The binder covered a helical face of a four helix bundle protein from the Patescibacteria group. Aromatic and aliphatic side chains formed one part of this surface, and glutamates near an arginine made the adjoining part strongly charged.

Target sequence: MAIRRYRDLLVWQKAHKAALKVFALFKKARKTSATYEIWKQTIRAAFSIPANIAEGYHSHRGKTFVSKLEIARGETGEIDYWVLVLFEIGEIDKETYQTLAQDYTEILVMLNSLIQKSV

Starting minibinder, 63 residues: DDDLFRAVRKVARSGNPEEIRKLQREVVRRLVSTKNKKKKKEFIAILIQLAVMLRRILRRRNQ

This is the structural model for those sequences.
Amino acid sequence: MAIRRYRDLLVWQKAHKAALKVFALFKKARKTSATYEIWKQTIRAAFSIPANIAEGYHSHRGKTFVSKLEIARGETGEIDYWVLVLFEIGEIDKETYQTLAQDYTEILVMLNSLIQKSV
Amino acid sequence: DDDLFRAVRKVARSGNPEEIRKLQREVVRRLVSTKNKKKKKEFIAILIQLAVMLRRILRRRNQ
Repeated sequence: MAIRRYRDLLVWQKAHKAALKVFALFKKARKTSATYEIWKQTIRAAFSIPANIAEGYHSHRGKTFVSKLEIARGETGEIDYWVLVLFEIGEIDKETYQTLAQDYTEILVMLNSLIQKSV
Repeated sequence: DDDLFRAVRKVARSGNPEEIRKLQREVVRRLVSTKNKKKKKEFIAILIQLAVMLRRILRRRNQ
């Protein structure tokens, strides 16, 4: 297995791009000490998704790969929550929220499909 | 603040994801409506605690 082949996975590419989008928003945000804590949780969840996909890909297919994809799926649910929080507290605007929410919905669909193919 | 403490303990005991999500929404509502910096920090800490709790519960269900 080539060390970089996880990058050929469309779900990884989409999750990676979405995580970088979140990080760019964090860098531009006017953070208070309080909202900074929400941003840290958001960034953690966003980067967890592609990391778990990559980790699972470099294991044997089957139970270990599915287990890491399921973790990534759980993190997709968590990032969906934090993105909603960022919008509701005024850290990101409606258009940005809608874009991110759609991105993570698509990632969730791709993860569900990949989990089904790997069971 | 005493009611939130009791609510957090209640959802911790039940382990019900939907109850946790419902409490998260209530705490967000309080966070948005308060101007008190100390209360904001308290609410954010609770939101993080609930998110960690939910994450652990969902990972157990997927094992």

At the start, binder helix 2 laid Q24, V28, L31 and V32 across target Y81, E88 and I89. Binder helix 3 ran from I44, beside target A34 and I38, past target W82 to the charged region, which it met with R55, R59 and N62. Each effect below came from a computed assessment of a predicted structure; nothing was measured. Every design was made from, and compared with, the best so far, called the current lead.

## Design 1: I44F

With I44F, computed binding went down. The isoleucine on binder helix 3 had rested against target A34 and I38, whereas the phenylalanine variant could not be placed reliably. Both side chains are hydrophobic, so the ring's bulk or shape was the likely difficulty. The starting design remained the current lead.

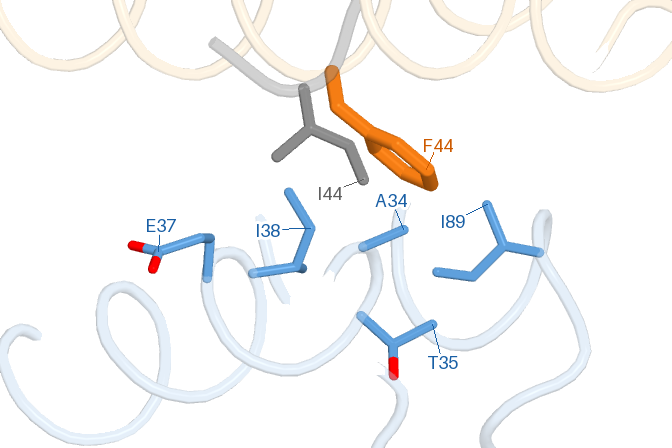
I44F near target A34, I38 and I89, with the old side chain in gray, the new one in orange and target residues in blue. Here and below, any dashes link polar atoms that lie close in one sampled model; the text counts only contacts that most of the models share.

## Design 2: Q24Y

The Q24Y design was predicted to bind much more weakly. Glutamine on binder helix 2 had lain against target Y81. Two tyrosines can stack, but this variant gave no trustworthy arrangement on the target, perhaps because a rigid ring could not fit where the flexible glutamine had. Q24 stayed.

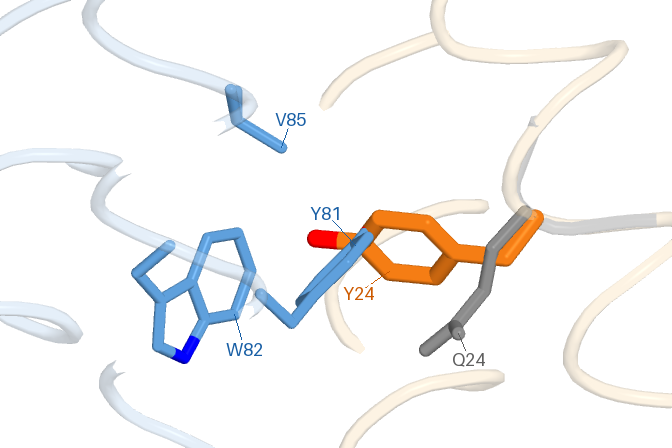
Q24Y laid onto the earlier design's pose, beside target Y81, W82 and V85.

## Design 3: Q24N

Q24N sent computed binding far down and was discarded. Asparagine keeps the amide but is one methylene shorter, and the binder's position became uncertain. Since a larger and a smaller replacement both fared badly, the contact with target Y81 may have depended on glutamine's particular reach and flexibility.

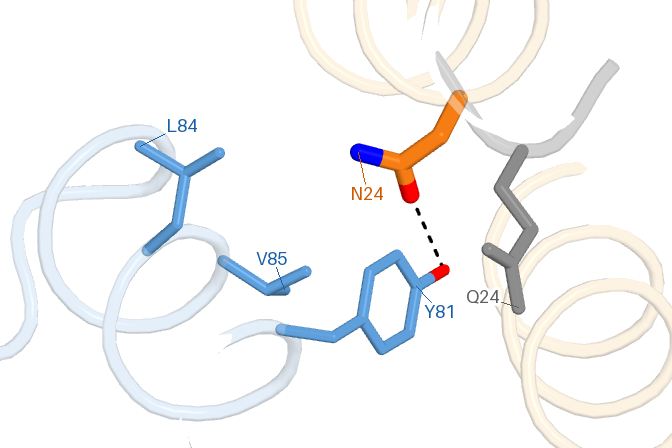
Q24N with target Y81, L84 and V85.

## Design 4: I48L

Computed binding fell with I48L. The original isoleucine, on binder helix 3, had touched target Q41; with leucine, no dependable contacts could be assigned. The two residues are the same size and differ in where they branch, which suggested that shape mattered here. The current lead was unchanged.

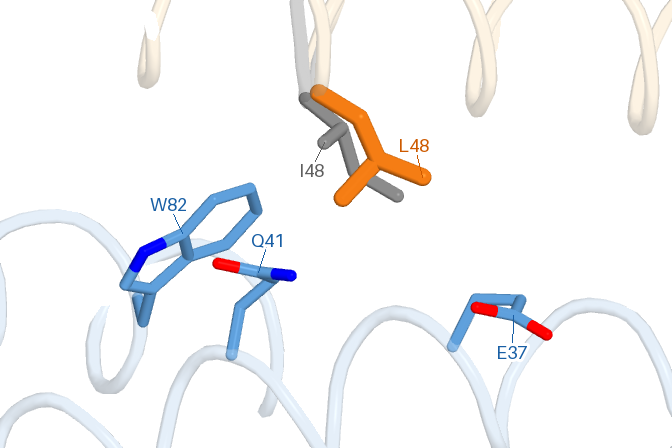
I48L among target E37, Q41 and W82.

## Design 5: I48M

The binder carrying I48M was predicted to bind more weakly. Unbranched, flexible methionine replaced the isoleucine beside target Q41, and the complex was poorly defined. Like leucine, methionine lacks a branch at the beta carbon, so this site may have preferred bulk close to the backbone. I48 was retained.

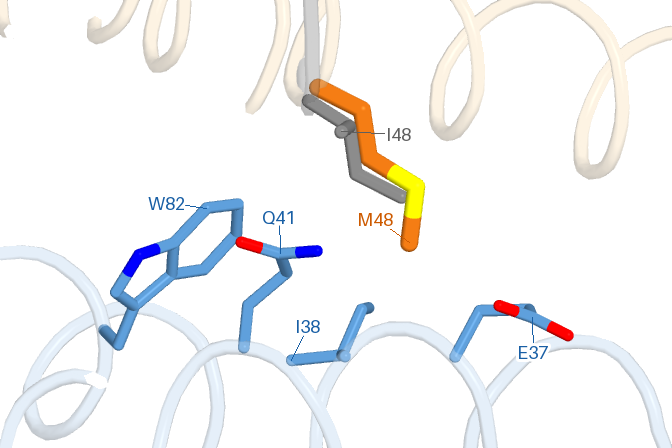
I48M with target E37, I38, Q41 and W82.

## Design 6: I44W

I44W lowered computed binding sharply and was not kept. Where isoleucine had met target A34 and I38, tryptophan left the binder without a well-defined placement. The loss exceeded that with phenylalanine, consistent with a tight space in which a larger ring cost more.

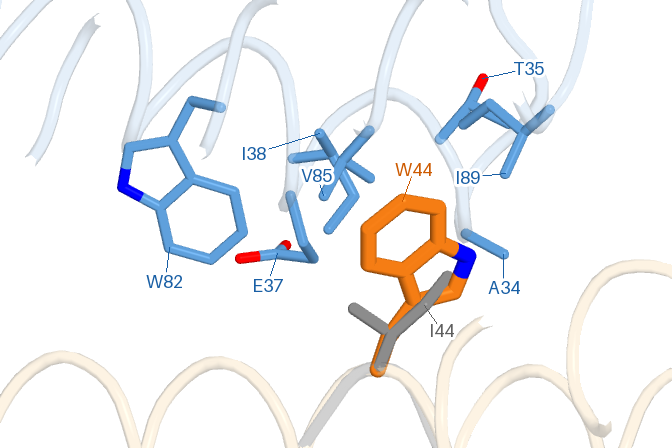
I44W laid onto the earlier design's pose, near target A34, I38, W82, V85 and I89.

## Design 7: I20V

After I20V, computed binding was essentially unchanged. Neither isoleucine nor valine at this position on binder helix 2 made lasting contact with the target, so removing one carbon presumably left the interface alone. The mutation was not carried forward.

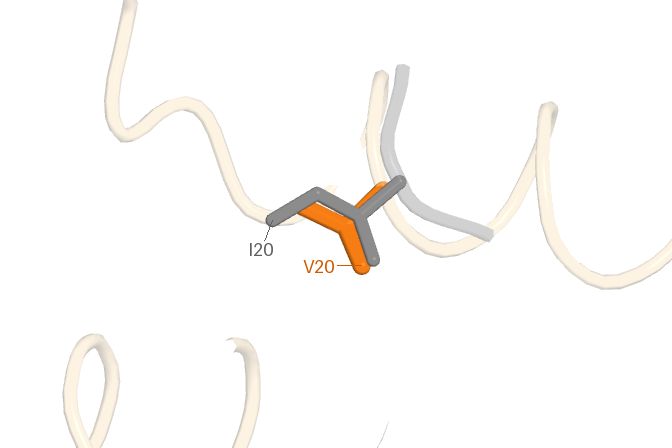
I20V, with no target residue close enough to be drawn.

## Design 8: N62L

With N62L, computed binding went up. Asparagine near the end of binder helix 3 had contacted target E70 alone; leucine kept that contact and also reached target I71. A nonpolar side chain probably suited both that isoleucine and the carbon portion of the glutamate. This design became the current lead.

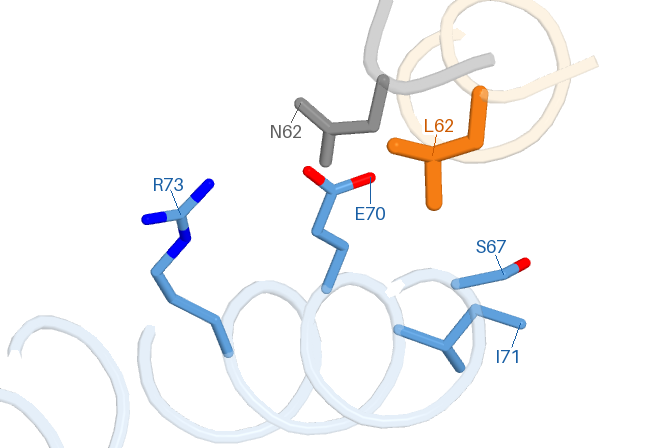
N62L beside target S67, E70, I71 and R73.

## Design 9: V32H

Adding V32H gave a design predicted to bind more weakly. In the current lead, this valine on binder helix 2 leaned on target E88. Histidine preserved the contact and added a hydrogen bond to the same glutamate. Elsewhere, binder L47 left target W82, met target V85 and formed a backbone hydrogen bond to target Y81, while binder I48 picked up target I38.

The contacts did not clearly explain the loss, although the shift away from W82 or the cost of partly burying a polar ring may have outweighed the additions. V32 stayed.

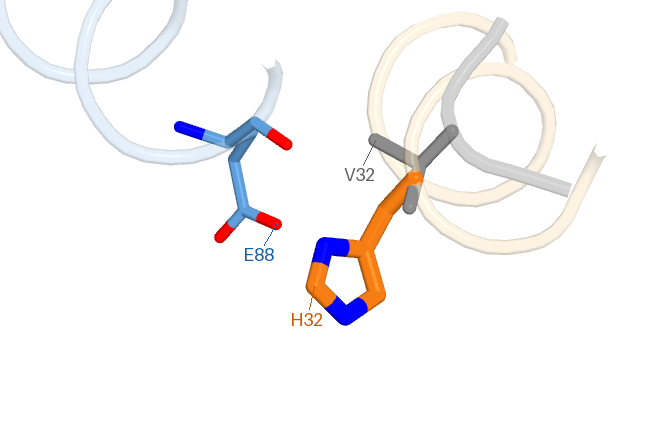
V32H next to target E88.

## Design 10: L62H

L62H brought computed binding down. Histidine still touched target E70 and formed a hydrogen bond with it, but lost leucine's contact with target I71. Neither asparagine nor histidine reached I71, which supported that hydrophobic contact as the source of leucine's advantage. An exposed hydrogen bond competes with water and often adds little. The current lead kept L62.

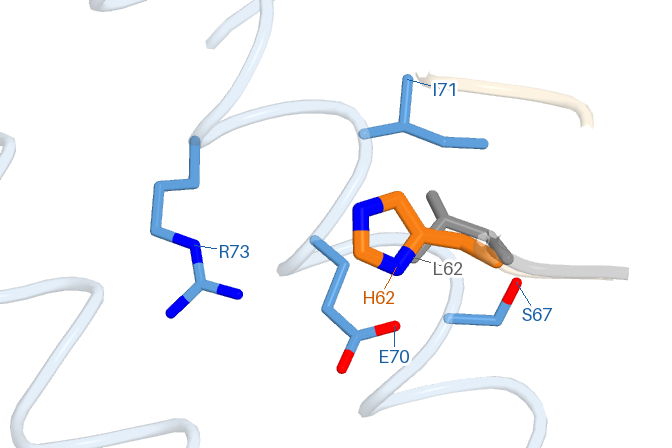
L62H with target S67, E70, I71 and R73.

## Design 11: R55Q

Computed binding dropped steeply with R55Q. The arginine on binder helix 3 had formed a salt bridge with target E78 while lying against target R44, despite their shared positive charge. Neutral glutamine removed both the possible repulsion and the salt bridge, and no reliable binding geometry emerged. The attraction apparently mattered more, and R55 was retained.

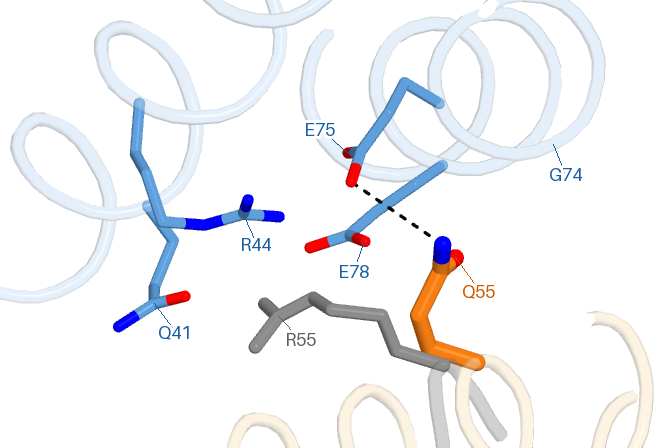
R55Q among target Q41, R44, E75 and E78.

## Design 12: R55D

The R55D design was predicted to bind far more weakly and was set aside. Aspartate could in principle pair with target R44, but it is short and would repel target E78, the arginine's former partner. The binder's placement was unresolved. Both replacements at this position pointed to a need for a long, positive side chain.

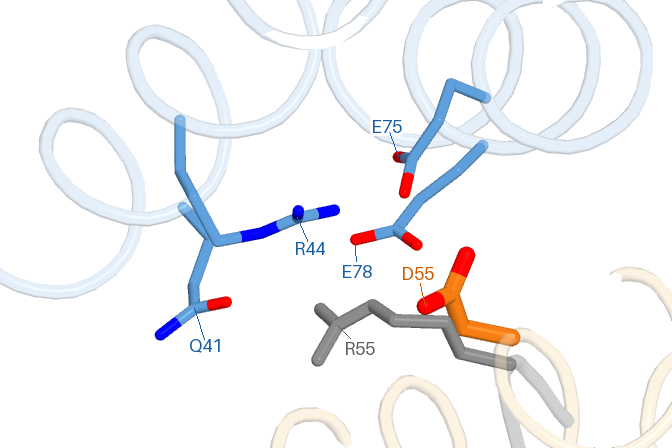
R55D laid onto the earlier design's pose, near target Q41, R44, E75 and E78.

## Design 13: V28F

V28F produced a large fall in computed binding. Valine on binder helix 2 had sat against target E88, but the phenylalanine variant had no convincing fit to the target. A broad, rigid ring may have been too much to accommodate between the helices. The mutation was dropped.

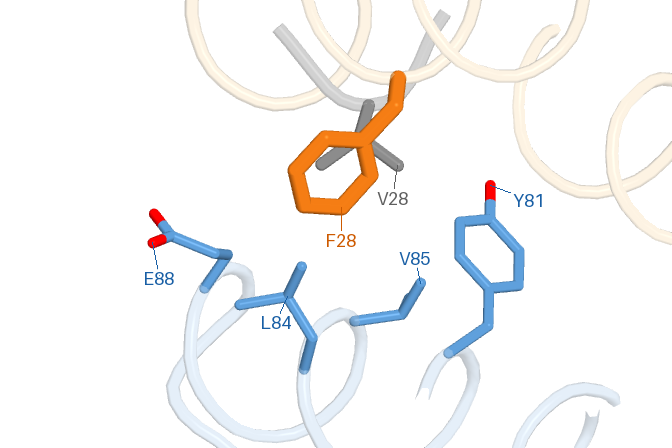
V28F beside target Y81, L84, V85 and E88.

## Design 14: L58R

With L58R, the binder was predicted to bind more tightly. Leucine on binder helix 3 had made no consistent target contact. Arginine lay over target G74 and formed salt bridges with target E75 and E78, and neighbouring binder R59 gained a contact with target I71. The new charge was also near target R44, but pairing with the glutamates seemed to outweigh that repulsion. L58R joined N62L in the current lead.

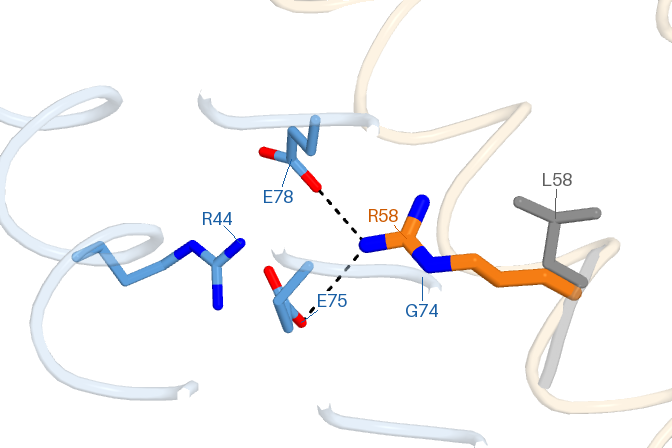
L58R with target R44, G74, E75 and E78.

## Design 15: I44V

Computed binding rose with I44V. Valine maintained the contacts with target A34 and I38, and binder V32 regained its starting contact with target I89. The smaller side chain may have let the helices settle closer, an interpretation that also fitted the losses with phenylalanine and tryptophan. The current lead became I44V+L58R+N62L.

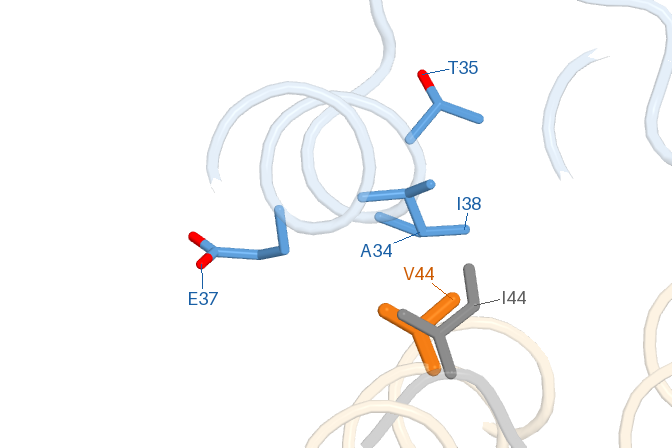
I44V near target A34, T35, E37 and I38.

## Design 16: V28L

The V28L design was predicted to bind more tightly. Leucine held on to target E88 and extended to target V85, although binder V32 lost its contact with target I89 again. Leucine probably supplied extra hydrophobic reach without the rigid bulk of phenylalanine. The mutation was kept.

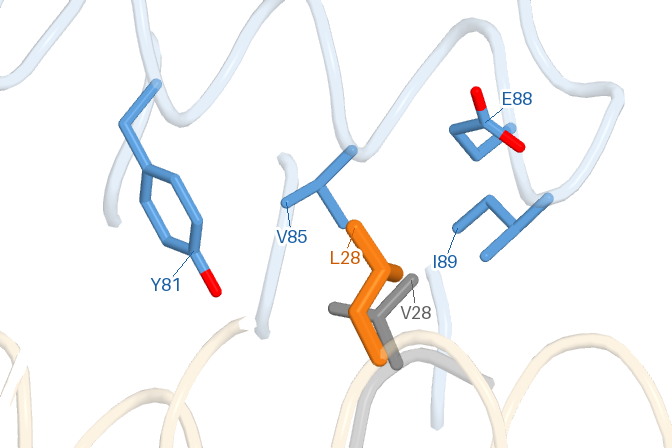
V28L with target Y81, V85, E88 and I89.

## The final design and what the predictions favored

The best design was V28L+I44V+L58R+N62L. It was predicted to bind far more tightly than the start, and its interface was modelled with confidence.

Final sequence: DDDLFRAVRKVARSGNPEEIRKLQREVLRRLVSTKNKKKKKEFVAILIQLAVMLRRIRRRRLQ

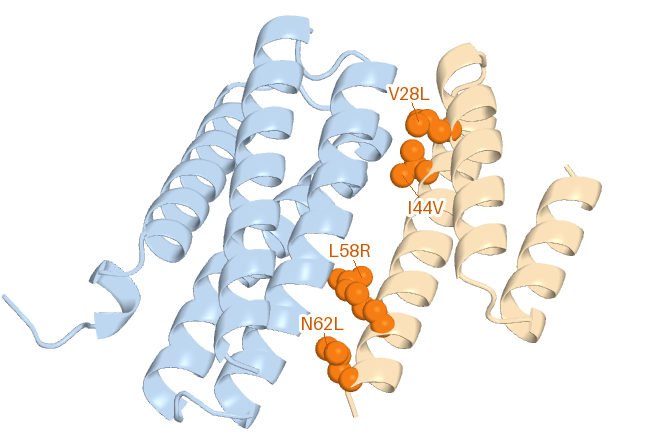
The whole final complex, with the target in pale blue, the binder in pale orange and side chains that differ from the start as orange spheres.

On the more hydrophobic part of the target, the predictions favored closely sized aliphatic side chains: binder L28 against target V85 and E88, binder V44 against target A34 and I38, and binder I48 against target E37, Q41 and W82. They preferred glutamine at binder position 24, beside target Y81, and valine at 32, beside target E88. Binder L31 and A51 covered target I89 and W82, respectively, but were never varied.

On the charged part, the predictions favored arginines at binder positions 55 and 58 for the acidic patch of target E75 and E78, even with target R44 nearby. Binder R59, also never varied, paired with target E75, and leucine at binder position 62 reached target I71. The predictions argued against aromatic rings at binder positions 24, 28 and 44, shortening Q24, reshaping I48, removing the positive charge at 55, and using histidine at 32 or 62, even where it gained a hydrogen bond.